Side-chain substitutions in a minibinder designed against a phage tail protein

The target was a phage tail protein from Enterobacteriaceae, or possibly one domain of it: MNLTENVKVSTLSVLNNIQPVTNSLSTGRGRDVFSLVTFDYQLEAANYSGNSRLKGQFNMEFLVSPMPGNKQPLSGYDEIVQYFDDNYLPVFIGNNINVLWVNYGSSTLITDKTTGSSSIVFTINIEAIEKRI

The starting design was a 90-residue minibinder: SRRMEEMLRELVRLAKRFFPGDPARAEAVEKIEEYLEKGDEVTEEDDMDLFDTLIFLESRGKNLLANDPDVDKEEAERFIEIAKEAQDML

Backbone model:
């Protein structure tokens, strides 16, 4: 399995499971939409005694857009980071990824001045190695 | 080897100083200390577990060096180098 694809899929899987505690049943208007905007990575081999595993640095930028009909996302940046930090590990392990480091870099609020609707741009940067067989 | 053991003890000393209270560092240190206790009884699985631990510590050291403006850069670079050299010796 390709480490790069597994990191991307695992990260999006965690983010797409976010449900705000106070709002999941209250609107019926759908959910926040997470989109991967930028995916930059560097790979290298980690070799032990003839066994080669891939290790990489994965820098990801995401956009979270508000639910249709809302002026802002249901989840704020702090809630997104807290949820990811609390929930990523079993998902990555289940996809044969050992995470070495997670960095929650930055966030930027983007407001459409015509509609007043806001979106959040944020980063999650991951250093990871393939799980040992 | 005696050289490997000296390197691992120095790595533990630096890890405890650089990452106080870090549960993942505590686990990594425990793995190294268990490895050192086994001496001649280490297995190939123990060597593989050590290799993974060294990869983890190298990552921690690189991120410390990159993100902590107050860290002693020479000591952080030393930590990273020990972790890398130990990987190569396995």
């Amino acid at each position: 399995m390709n480490l790069t694809e597994n990191v991307k899929v695992s990260t999006l899987s965690v983010l797409n499971n976010i449900q705000p505690v106070t709002n999941s049943l209250s609107t019926g208007r759908g959910r926040d939409v997470f989109s991967l905007v930028t995916f930059d990575y560097q790979l290298e081999a980690a070799n032990y005694s003839g066994n080669s595993r891939l290790k990489g640095q994965f820098n990801m930028e995401f956009l979270v857009s508000p639910m249709p009909g809302n002026k802002q996302p249901l989840s704020g940046y702090d809630e997104i980071v807290q949820y990811f930090d609390d929930n990523y590990l079993p998902v990555f392990i289940g996809n044969n990824i050992n995470v070495l480091w997670v960095n929650y870099g930055s966030s930027t609020l983007i407001t459409d001045k015509t509609t007043g609707s806001s979106s959040i741009v944020f980063t999650i940067n991951i250093e990871a190695i393939e799980k040992r067989i | 080897s005696r050289r490997m053991e000296e390197m691992l003890r120095e790595l533990v000393r630096l890890a405890k100083r650089f990452f106080p209270g870090d549960p993942a560092r505590a686990e990594a240190v425990e793995k190294i200390e268990e490895y050192l206790e086994k001496g001649d009884e280490v297995t190939e699985e123990d060597d593989m577990d050590l290799f993974d631990t060294l990869i983890f510590l190298e990552s921690r050291g690189k991120n410390l060096l990159a993100n902590d403006p107050d860290v002693d850069k020479e000591e952080a670079e030393r930590f990273i180098e020990i972790a890398k050299e130990a990987q190569d010796m396995l």

All structures and binding effects described here were predicted by computation, not measured.

The first variant, D49→E in the binder's third helix, scored below the starting design. Glutamate preserved the salt bridge to target R132, but the backbone hydrogen bond between binder M48 and that arginine was lost. The longer acid may have held R132 in a less favorable position.

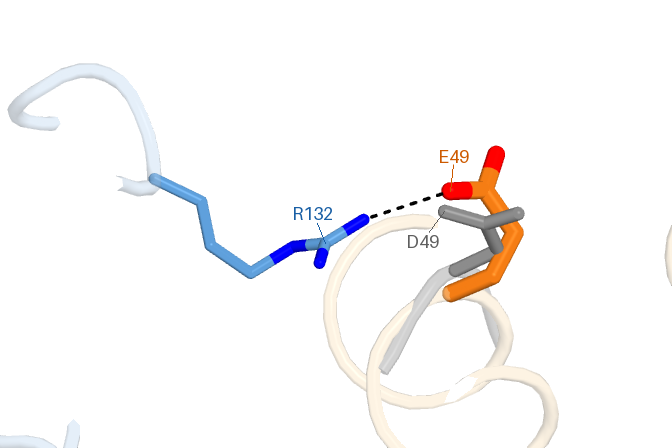
Binder D49→E is shown with target R132, with the old side chain in gray, the new one in orange and the target in blue. Only one of the repeated predictions is pictured each time, with dashes for its possible hydrogen bonds; the text follows the consensus of the predictions, so the two can differ.

With F51→M, in the same helix, the modelled interface deteriorated sharply. Phenylalanine had rested against target A46, N47 and Y48, whereas methionine retained only Y48. Although binder I55 gained contact with target I129, a flexible chain appeared to be a poor replacement for a broad, rigid ring.

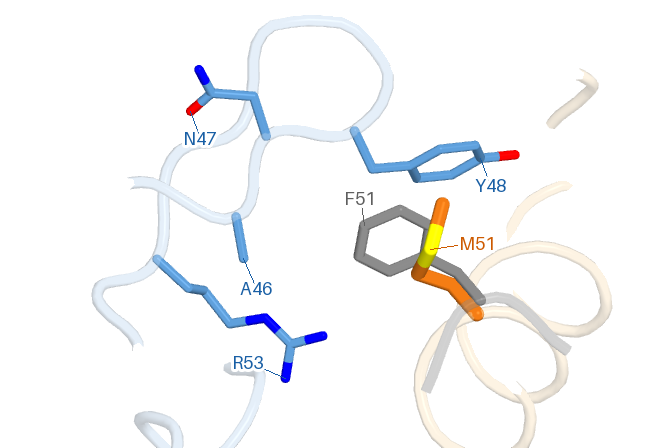
Binder F51→M is shown with target A46, N47, Y48 and R53.

D47→N was predicted to be beneficial, and this variant became the parent, the design on which further substitutions were made. Acid and amide both lay against target Y48, and the differences arose elsewhere. Binder E44 now touched Y48 and hydrogen-bonded to it. At target W101, binder S59 gained a hydrogen bond, while binder N63 lost one and binder R60 lost its packing. Removing a negative charge near E44 may have helped that glutamate settle against the tyrosine.

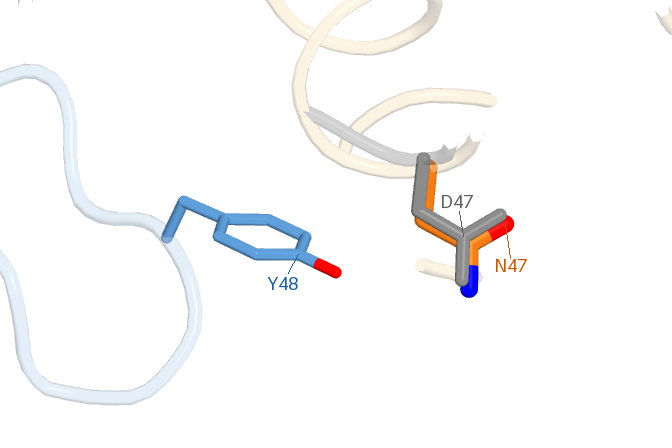
Binder D47→N is shown with target Y48.

Predicted affinity decreased steeply with D52→Y, also in the third helix. Aspartate had formed salt bridges with target R53 and R132. Tyrosine instead contacted target A46, Y48, N51, R53 and I129, with hydrogen bonds to N51 and the backbone of A46. Meanwhile, binder M48 lost its hydrogen bond to R132, binder D49 its salt bridge, and binder F51 its contact with A46. The added packing apparently could not replace an acid between the arginines.

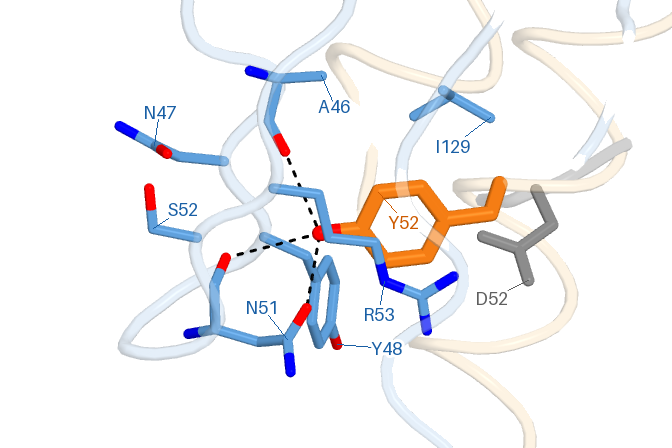
Binder D52→Y is shown with target A46, N47, Y48, N51, S52, R53 and I129.

The double substitution E45→D/I55→Y ranked far lower than the parent. Binder E45 had paired with target R132 and binder I55 had leaned on target L100, but the variant could not be placed reliably on the target. A shortened acid, an oversized ring or both could have been responsible.

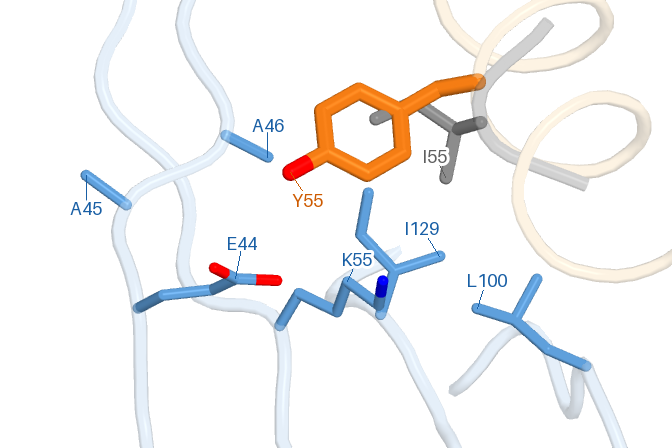
Binder I55→Y is shown with target E44, A45, A46, K55, L100 and I129.

D52→Q was predicted to be strongly deleterious and left no dependable binding mode. Glutamine can form hydrogen bonds, but it is longer than aspartate and lacks the charge that had paired with target R53 and R132. Polarity alone therefore seemed insufficient here.

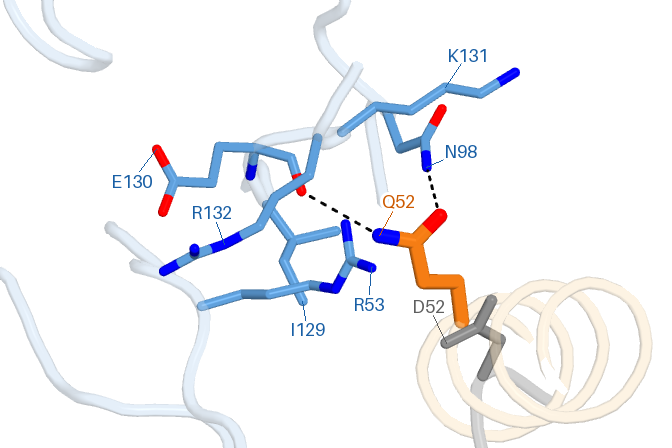
Binder D52→Q is shown with target R53, N98, I129, E130, K131 and R132.

The modelled interface improved with F18→L/R60→N, and both substitutions were carried forward. Position 18, in the first helix, had no persistent target contact as either residue. In the third helix, N60 kept the hydrogen bond that R60 had made to the backbone of target L100 and added packing against target W101. The compact amide may have fitted better beside the tryptophan, although neither substitution was tested alone.

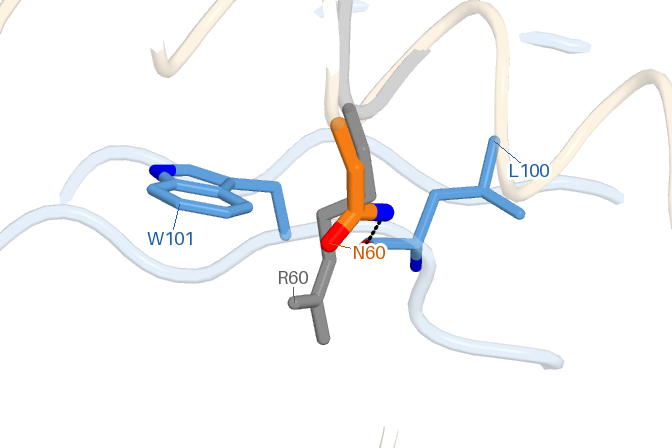
Binder R60→N is shown with target L100 and W101.

R25→K, in the second helix, scored above the parent and replaced it. Neither arginine nor lysine engaged the target consistently, and the positive charge was unchanged, so the contacts did not explain the gain.

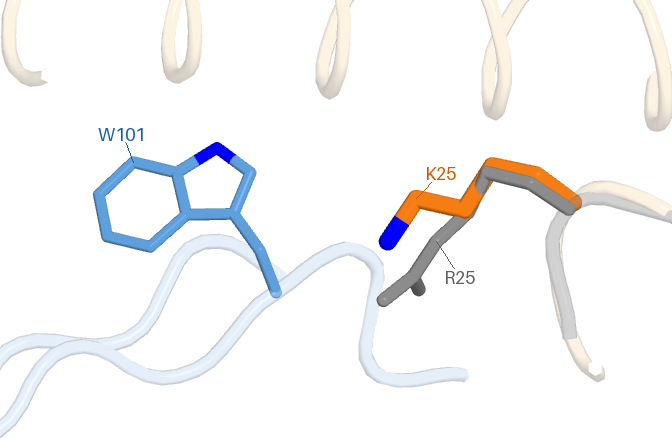
Binder R25→K is shown with target W101.

N63→F, in the third helix, was predicted to be neutral and was not retained. Asparagine had touched target W101 and hydrogen-bonded to target N103, whereas phenylalanine lay against both without that bond. Binder E45 also recovered a salt bridge to target R132 that the parent lacked. These gains may have roughly offset the lost hydrogen bond.

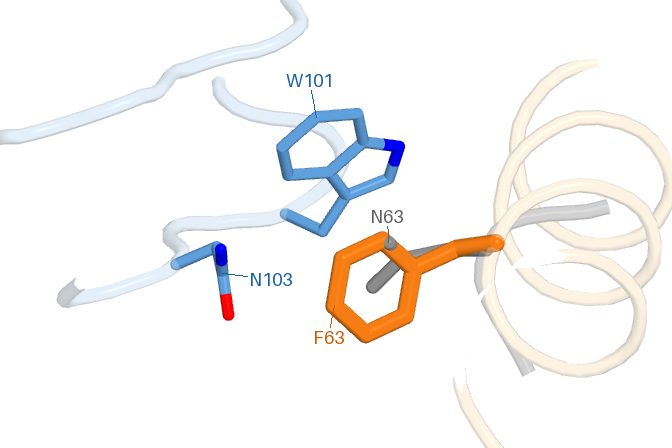
Binder N63→F is shown with target W101 and N103.

D52→G scored far below the parent, and the model found no convincing placement for it. Glycine removed the carboxylate that had bridged target R53 and R132, and it also tends to destabilize helices. Because tyrosine and glutamine had fared badly too, loss of the charge was the simplest shared explanation.

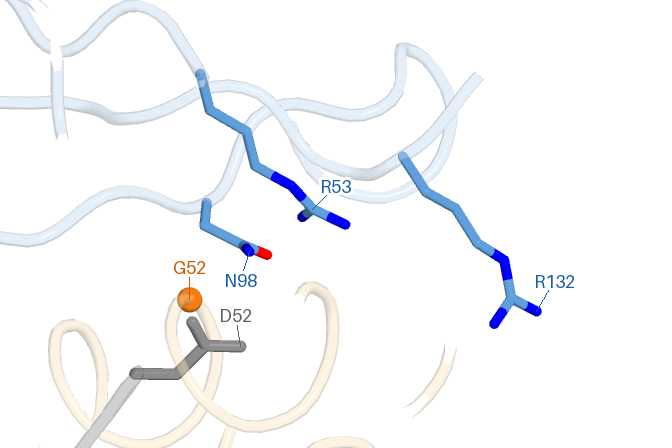
Binder D52→G is shown with target R53, N98 and R132.

A large decrease in predicted affinity followed D49→M/F51→M, and the arrangement of the complex became uncertain. This variant gave up both an acid paired with target R132 and a ring resting on target N47 and Y48. F51→M had already been very costly alone, so the contribution of D49→M could not be judged.

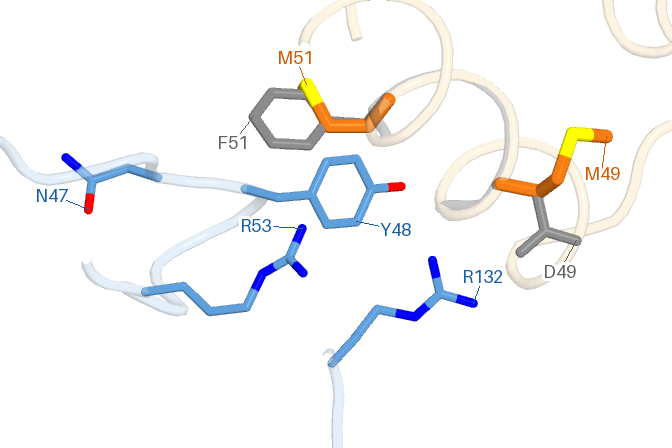
Binder D49→M/F51→M, superimposed on the parent's pose, is shown with target N47, Y48, R53 and R132.

The variant carrying M48→K in the third helix ranked lower. Like methionine, lysine lay against target Y48 and R132 and kept the backbone hydrogen bond to R132. Binder E45 even gained a salt bridge to R132, and binder I55 reached target I129. The contacts thus did not account for the decline, although a positive charge beside the arginine may have been unfavorable.

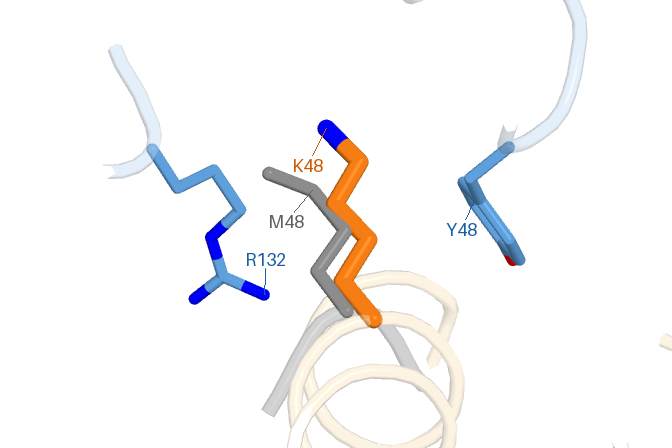
Binder M48→K is shown with target Y48 and R132.

With D52→E/N60→F, the modelled interface deteriorated severely, and no binding mode was well supported. Glutamate kept the charge facing target R53 and R132 but extended its reach, while phenylalanine could not reproduce the amide's hydrogen bond to the backbone of target L100. The result was consistent with a length requirement at position 52, but either substitution could have caused it.

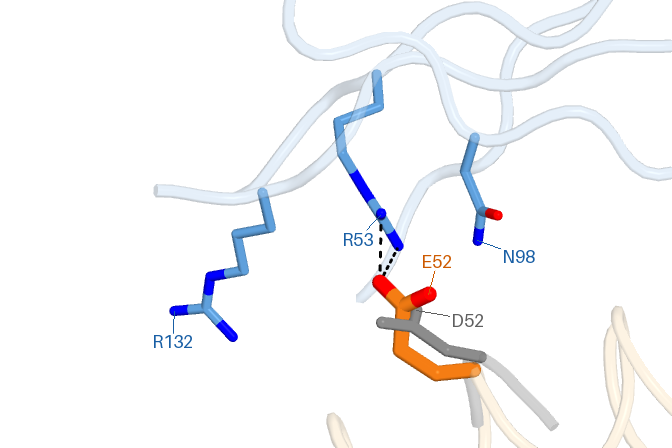
Binder D52→E is shown with target R53, N98 and R132.

E44→Q, in the third helix, was predicted to be highly deleterious. Glutamate had packed against target Y48 and hydrogen-bonded to it, whereas glutamine only grazed target S49. The binder shifted on the target, and its N60 lost contact with target W101. Since the side chains are similar in size, the carboxylate, a stronger hydrogen-bond acceptor, probably helped fix the helix in place.

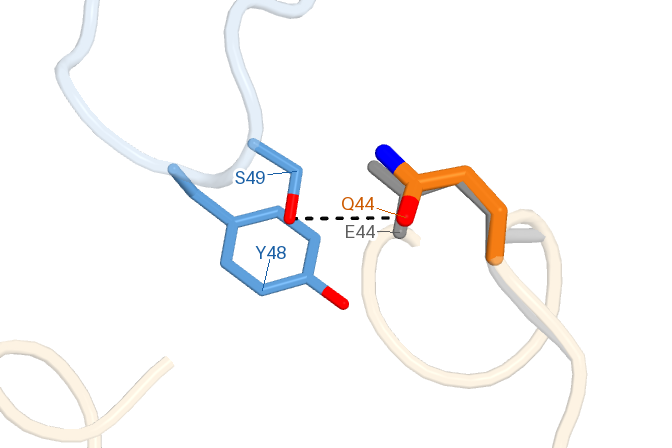
Binder E44→Q is shown with target Y48 and S49, with the parent superimposed on the new pose.

E44→R/S59→V also ranked much lower and yielded no trustworthy complex. Arginine reversed the charge beside target Y48. Valine removed the hydroxyl with which serine, lying against target L100, had hydrogen-bonded to target W101 and E127. Either loss was a plausible cause, and their effects could not be separated.

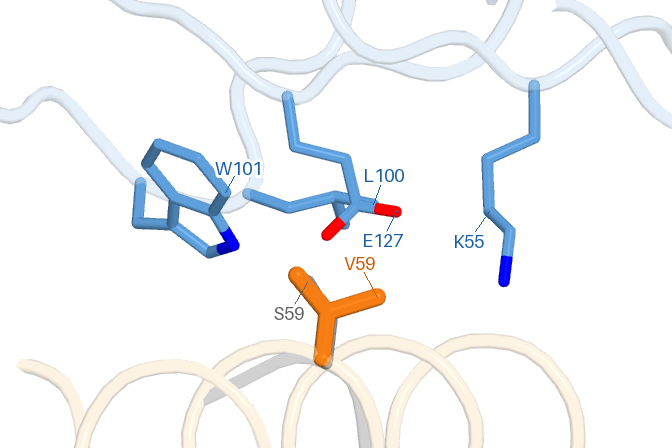
Binder S59→V, superimposed on the parent's pose, is shown with target K55, L100, W101 and E127.

F51→Y left predicted affinity essentially unchanged, and the parent was kept. Tyrosine maintained the packing on target Y48 and exchanged the packing on target N47 for a hydrogen bond to its backbone. Taken with the methionine result, this suggested that the aromatic ring mattered and an added hydroxyl was tolerated.

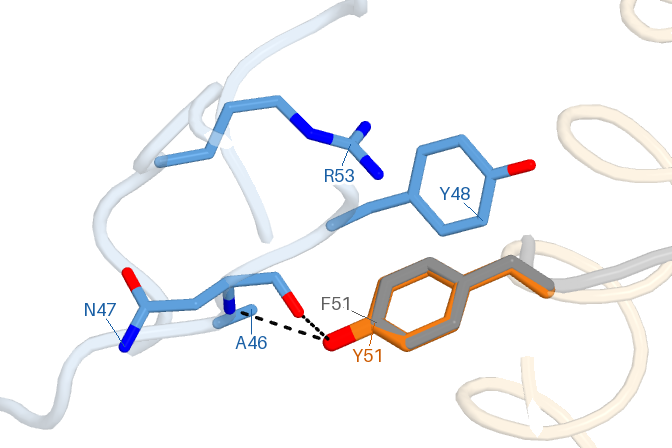
Binder F51→Y is shown with target A46, N47, Y48 and R53.

The best design overall carried F18→L/R25→K/D47→N/R60→N, had a confidently modelled interface and scored far above the starting design. Its sequence was: SRRMEEMLRELVRLAKRLFPGDPAKAEAVEKIEEYLEKGDEVTEEDNMDLFDTLIFLESNGKNLLANDPDVDKEEAERFIEIAKEAQDML

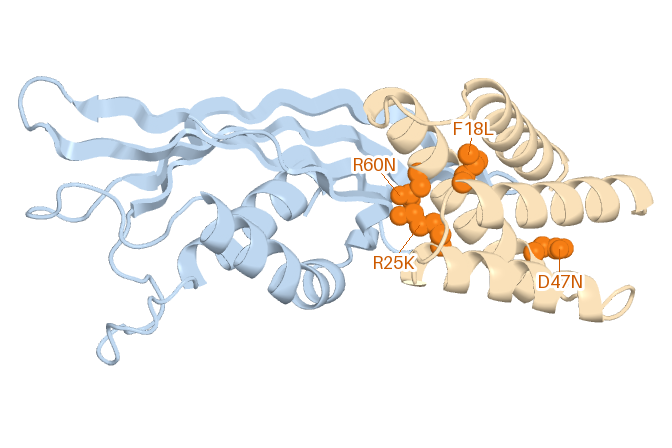
The final complex is shown with the target in pale blue, the binder in pale orange and the side chains that differ from the start as orange spheres.

Overall, the predictions favored a binder whose third helix lay against the target's strands and the loop residue R132. Around target R53 and R132, they favored aspartate at binder positions 49 and 52. Around target Y48, they favored glutamate at 44, asparagine over aspartate at 47, methionine over lysine at 48, and phenylalanine or tyrosine at 51.

Farther along the helix, hydrophobic binder residues I55 and F56 covered target L100, while the small polar S59 and N60 hydrogen-bonded to target W101, E127 and the L100 backbone. None of these binder positions was varied alone, so their requirements were less certain. Position 63, beside target W101 and N103, accepted an amide or an aromatic ring. The predictions argued against removing the charge at 44 or 52, lengthening the acid at 49, placing lysine at 48 and replacing the ring at 51 with a flexible chain.